How can a nanobody grip a surface that mixes oily side chains with polar and charged ones? This site on D-fructose-6-phosphate amidotransferase from Pseudomonadota spans helix and strand, and polar groups buried there need new partners to replace water. All structures and binding effects here are computed, and none is measured.

Target, possibly a single domain: MAAYVIAEVNVTEPKSYEEYRKLVPATLEKHGGRFLVRGGAVETKEGGWAPARIVVLEFSSMAQARNWYHSPEYQQALAIRLKTADSKVIFVEGA

Starting nanobody: QVQLVESGGGLVQAGGSLRLSCAASGFTSSLLYLRWYRQAPGKEREWVAAIDSTDDGAYYADSVKGRFTISRDNAKNTVYLQMNSLKPEDTAVYYCNVLEFRSGGSADEYWGQGTQVTVSA

Backbone model:
Amino acid sequence: MAAYVIAEVNVTEPKSYEEYRKLVPATLEKHGGRFLVRGGAVETKEGGWAPARIVVLEFSSMAQARNWYHSPEYQQALAIRLKTADSKVIFVEGA
Amino acid sequence: QVQLVESGGGLVQAGGSLRLSCAASGFTSSLLYLRWYRQAPGKEREWVAAIDSTDDGAYYADSVKGRFTISRDNAKNTVYLQMNSLKPEDTAVYYCNVLEFRSGGSADEYWGQGTQVTVSA
Repeated sequence: MAAYVIAEVNVTEPKSYEEYRKLVPATLEKHGGRFLVRGGAVETKEGGWAPARIVVLEFSSMAQARNWYHSPEYQQALAIRLKTADSKVIFVEGA
Repeated sequence: QVQLVESGGGLVQAGGSLRLSCAASGFTSSLLYLRWYRQAPGKEREWVAAIDSTDDGAYYADSVKGRFTISRDNAKNTVYLQMNSLKPEDTAVYYCNVLEFRSGGSADEYWGQGTQVTVSA
């Protein structure tokens, strides 16, 4: 079962947030993750949901997604994201 | 006001055990990501273990996996690190760290003052 990490991100410090963005690809590669959506354009259809930035990551399993999130290399990047953005993050199991 | 107080460090012979405690108080959110870090003299601080408050999932650095166990007592707001089969290379100051996640998507990071662990040959 594939797993998806879905993040709604409101960037509060754009210059410093860029440092986070530069670190993330290497953390994904080490844990078999890849971007499916990386801040692409958003079109609101229903429910008044108008997020500023959406990121979707794909992993081969929930275990891999958890290992990535909790890895030392991602946790280093996370420290930057937490100072430079307000984020809501969920892990979702695929079909 | 958030406070993190570590205890349980000390001197121990190689192969021995110690249990570190981190008493955590002053948080207004139940969404906590609780971690242990360590720093040996002249080295960078390194992550050791984490416990996620949402499901009590526990995670470990490769260097300590199988020897250390992180756990949590919700009733006492205390995080533990049980360290078994200690080696001289485990000698370091051990720090408690907490991420407090808030409902609006923000988070704050807190550090304890650290507790010394010394493992003699």

Numbering is sequential along each chain. Mutations are always in the binder, and each round is compared with the working design, the best so far.

## Round 1

F101 in CDR3 grazes target Y69 and L82. What does F101->L do?

Prediction: A loss, with no reliable binding pose. The ring may fill space that the smaller leucine cannot.

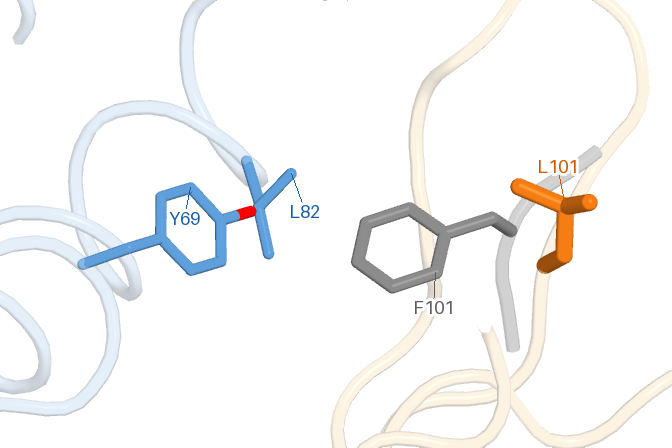
F101->L near target Y69 and L82, with the old side chain gray, the new one orange and target residues blue. These views use one predicted model apiece and draw its polar contacts as dashes; the text follows the consensus of the predictions, so the two can differ.

## Round 2

Y33 in CDR1 hydrogen-bonds to and rests against target H70, which D52 in CDR2 just brushes. How does Y33->A/D52->H fare?

Prediction: The pair brings a loss, and the complex becomes uncertain. Removing a ring or replacing an acid beside the histidine could each be responsible.

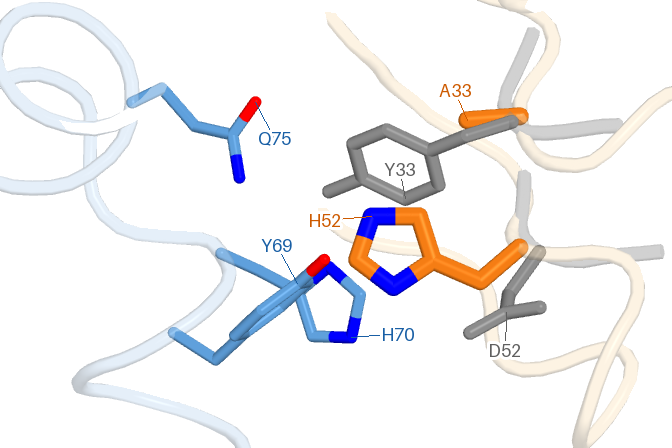
Y33->A/D52->H on the earlier pose, with target Y69, H70 and Q75.

## Round 3

Y59 in CDR2 lies against target R66 and H70, while S106 in CDR3 skims target D86. What follows from Y59->W/S106->T?

Prediction: A loss, without a dependable pose. Both mutations add bulk, and their effects cannot be separated here.

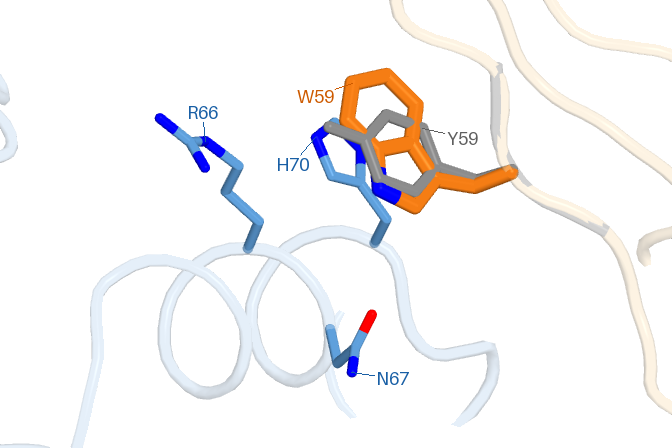
Y59->W on the earlier pose, with target R66, N67 and H70.

## Round 4

S103 in CDR3 makes glancing contact with target K88. What is the effect of S103->D?

Prediction: It registers as a loss, with no convincing placement. An acid near lysine looks attractive, but the contacts do not explain the result.

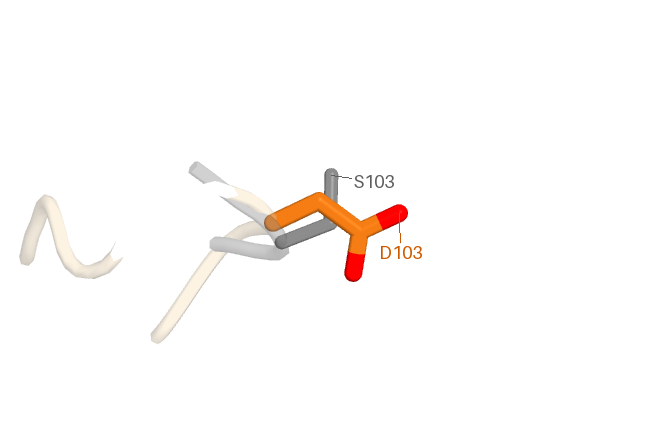
S103->D on the earlier pose, with no target residue close enough to draw.

## Round 5

R35 in CDR1 hydrogen-bonds to target Q75, and F101 grazes target Y69 and L82. How does R35->T/F101->I compare?

Prediction: Another loss, and the pose is unresolved. Threonine probably cannot reach Q75, though losing the ring could also matter.

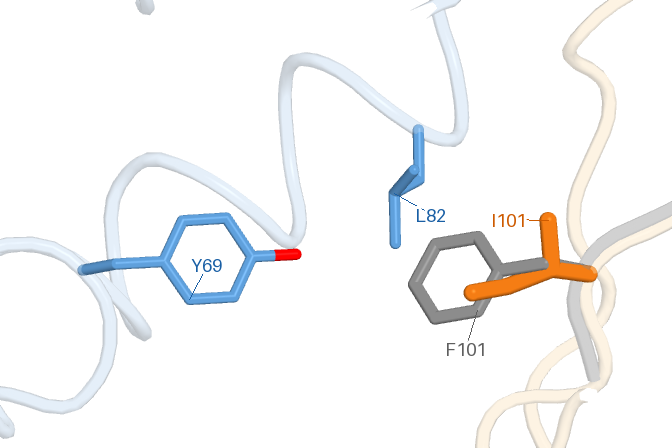
F101->I on the earlier pose, with target Y69 and L82.

## Round 6

Y33 engages target H70, while G104 in CDR3 brushes target D86 and K88. What happens with Y33->R/G104->L?

Prediction: The variant shows a loss and finds no clear pose. Arginine may suit the histidine poorly, or leucine may crowd the loop.

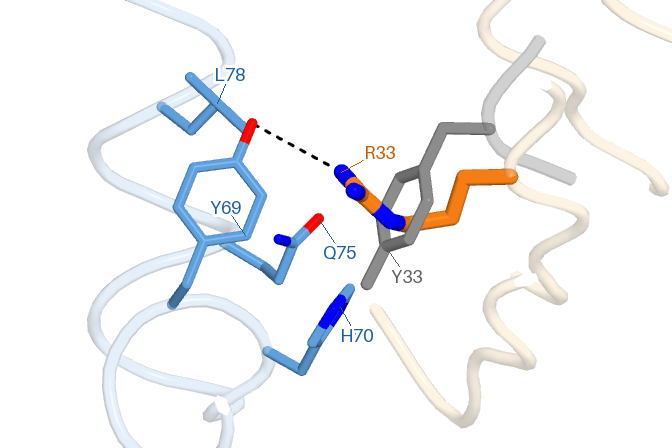
Y33->R with target Y69, H70, Q75 and L78.

## Round 7

R35 bonds to target Q75, and G105 in CDR3 forms a backbone-to-backbone hydrogen bond with target S87. What about R35->K/G105->L?

Prediction: A loss, with the docking in doubt. Lysine keeps the charge but lacks arginine's hydrogen-bond geometry, and leucine could obstruct the backbone pairing.

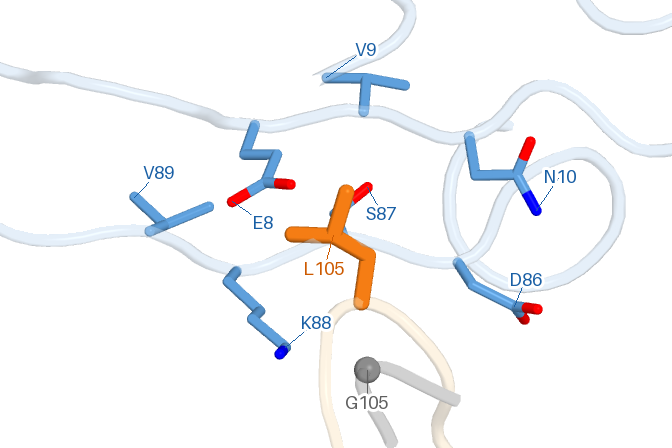
G105->L on the earlier pose, with target residues including D86, S87 and K88.

## Round 8

Y33 offers target H70 a ring and a hydrogen bond, and S106 skims target D86. Where does Y33->F/S106->T land?

Prediction: These modest changes give a loss and no trustworthy pose. This round alone cannot assign the blame.

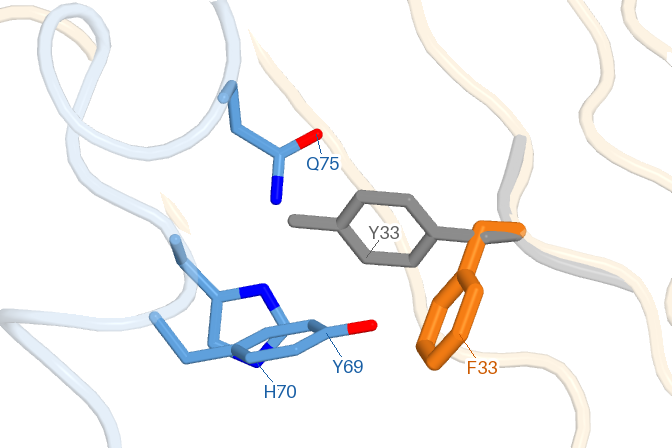
Y33->F on the earlier pose, with target Y69, H70 and Q75.

## Round 9

R35 bonds to target Q75, while A107 in CDR3 lightly touches target L82. What does R35->E/A107->G bring?

Prediction: A loss, again without a settled pose. Glutamate reverses the charge and shortens the reach, while glycine may loosen the loop.

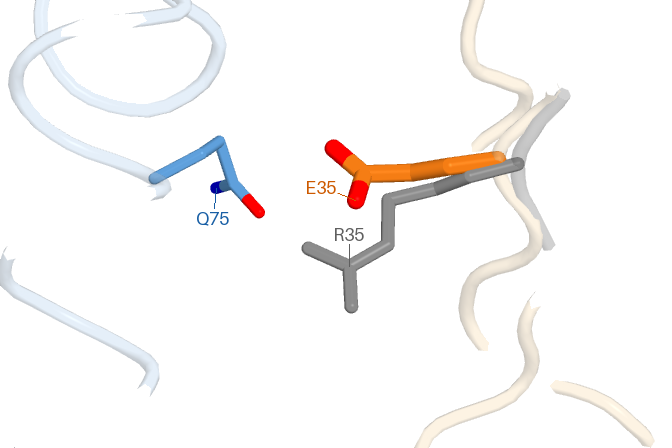
R35->E on the earlier pose, with target Q75.

## Round 10

G105 pairs with the backbone of target S87, and S106 sits at the edge of target D86. How does G105->K/S106->K perform?

Prediction: The result is a loss, with no firm placement. Lysine could complement D86, but replacing the glycine may disturb the backbone bond.

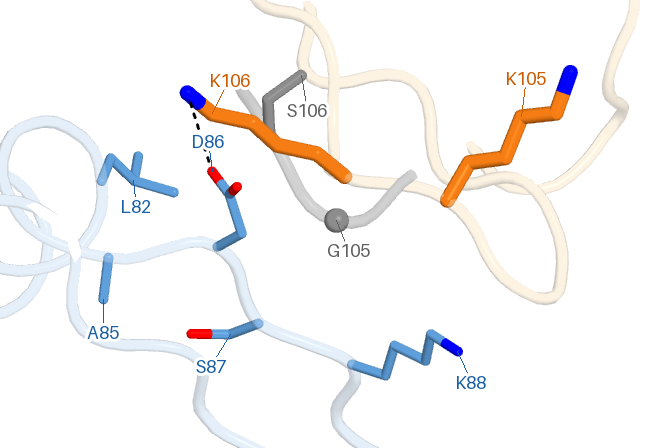
G105->K/S106->K with target L82, A85, D86, S87 and K88.

## Round 11

Y33 still packs against and hydrogen-bonds to target H70. What does Y33->F do alone?

Prediction: A large gain, and this becomes the working design. F33 nestles against target Y69 and H70, binder D52 now hydrogen-bonds to H70, and binder D55 meets target R66. The ring seems sufficient here, perhaps because D52 takes over the polar role. The contrast with round 8 implicates S106->T in that loss.

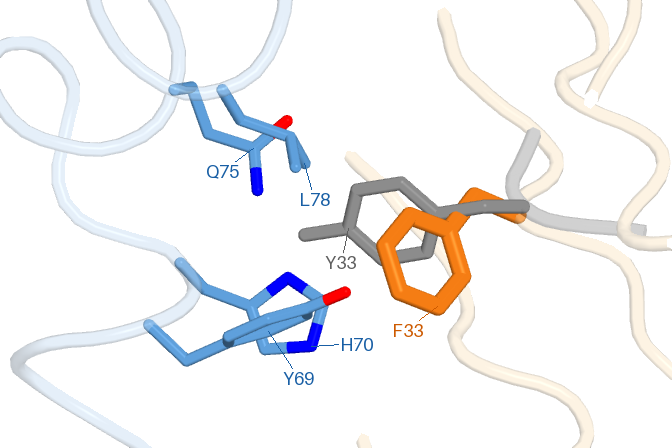
Y33->F with target Y69, H70, Q75 and L78.

## Round 12

G105 holds the backbone of target S87. How does G105->R change the working design?

Prediction: It causes a loss. R105 makes no lasting target contact, although binder S106 gains a hydrogen bond to the backbone of target A85. Glycine's small size or flexibility probably permits the pairing with S87.

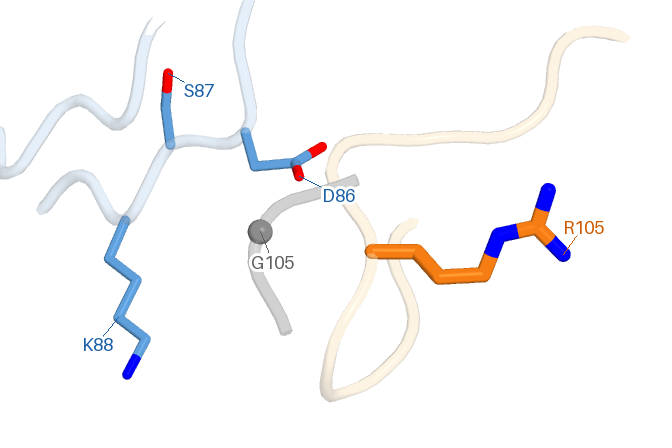
G105->R with target D86, S87 and K88.

## Round 13

G104 brushes target D86 and K88, and S106 brushes D86. What comes of G104->S/S106->K?

Prediction: A gain, so both mutations carry forward. S104 remains peripheral, while K106 lies against D86 and forms a salt bridge with it. Charge pairing is a plausible cause, with G105 intact unlike in round 10, but neither mutation is tested alone.

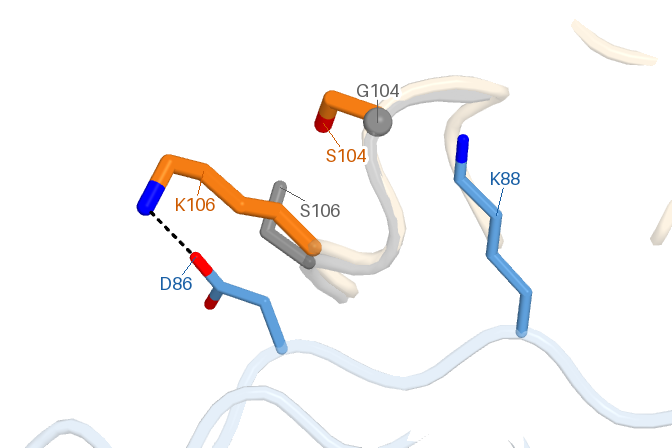
G104->S/S106->K with target D86 and K88.

## Round 14

F33 rests on target Y69 and H70, while T54 in CDR2 has no consistent target contact. What results from F33->Y/T54->S?

Prediction: The pair yields a gain and joins the working design. Y33 regains its hydrogen bond to H70 and packs against H70 and target Q75, while S54 makes no stable contact. Given round 11, the hydroxyl's value may depend on its surroundings, or T54->S may help indirectly.

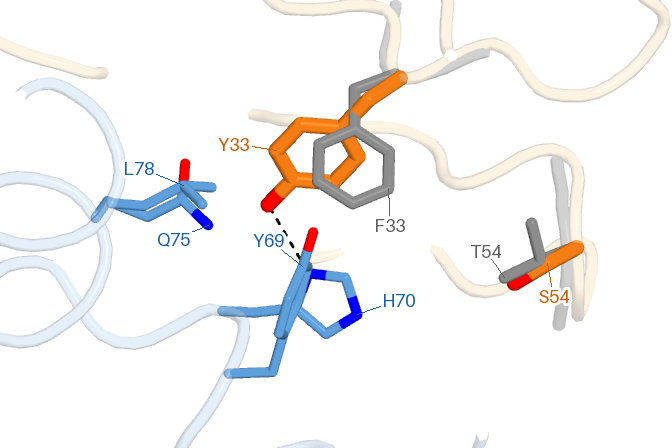
F33->Y/T54->S with target Y69, H70, Q75 and L78.

## Round 15

L99 in CDR3 presses on target L82, and G105 bonds to target S87. How does L99->V/G105->R turn out?

Prediction: A large loss. V99 still meets L82, but binder A107 no longer does, and R105 merely grazes target D86. New contacts from binder Y33, Y59 and K106 to target Y69, R66 and T12, respectively, do not compensate. The missing S87 bond echoes round 12, though valine may add to the cost.

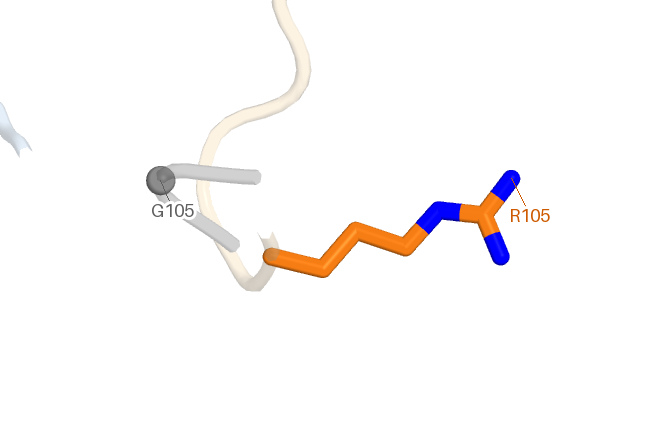
G105->R with the old binder laid onto the new pose and no target residue close enough to draw.

## Round 16

R35 and G105 hydrogen-bond to target Q75 and S87, respectively. What is expected of R35->A/G105->T?

Prediction: The loss is large, and no credible pose emerges. Alanine cannot supply arginine's side-chain bond, and branched threonine may distort the loop, so two anchors are plausibly at stake.

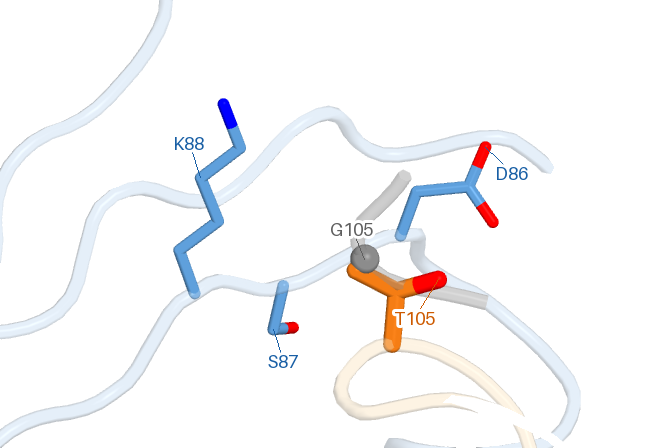
G105->T with target D86, S87 and K88.

## Round 17

Y59 now leans on target H70. What does Y59->L do?

Prediction: A loss. L59 keeps contact with H70, but binder R35 loses its bond to target Q75. The tyrosine may help position the binder across the helical patch.

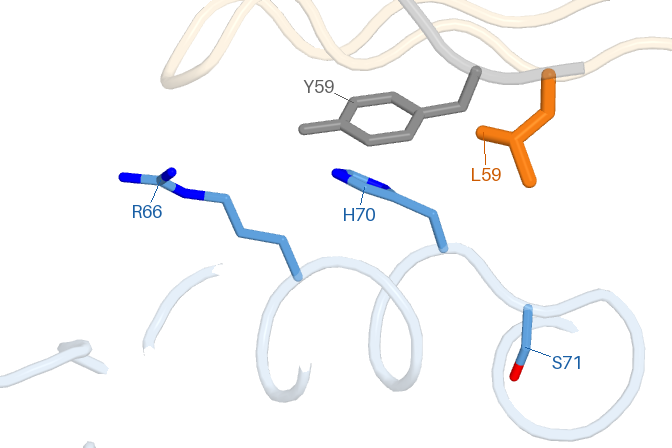
Y59->L with target R66, H70 and S71.

## What this target wants

The best design comes from round 14 and carries T54->S/G104->S/S106->K. It shows a large predicted gain over the start, with moderate confidence in the interface.

Final nanobody: QVQLVESGGGLVQAGGSLRLSCAASGFTSSLLYLRWYRQAPGKEREWVAAIDSSDDGAYYADSVKGRFTISRDNAKNTVYLQMNSLKPEDTAVYYCNVLEFRSSGKADEYWGQGTQVTVSA

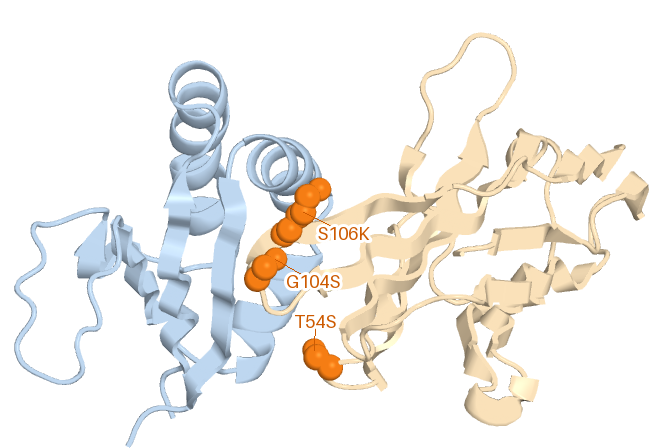
The final complex, with the target pale blue, the binder pale orange and side chains that differ from the start as orange spheres.

On the helices, the predictions favor surrounding target H70 with an aromatic ring at binder position 33, tyrosine at 59 and a hydrogen-bonding aspartate at 52. Binder R35 reaches target Q75, and binder D55 forms a salt bridge with target R66. Hydrophobic contacts complete the patch, with framework W47 on target P72 and binder L99, F101 and A107 on target L82.

At the strand, they favor glycine at binder position 105, whose backbone pairs with target S87. S104 and K106 are favored together, although the bridge from K106 to target D86 is not among the final model's contacts.

The predictions argue against arginine at 105, leucine at 59 or 101, aspartate at 103 and probably threonine at 106. Every variant replacing R35 also shows a predicted loss, but always alongside another mutation, so keeping it is prudent rather than proven.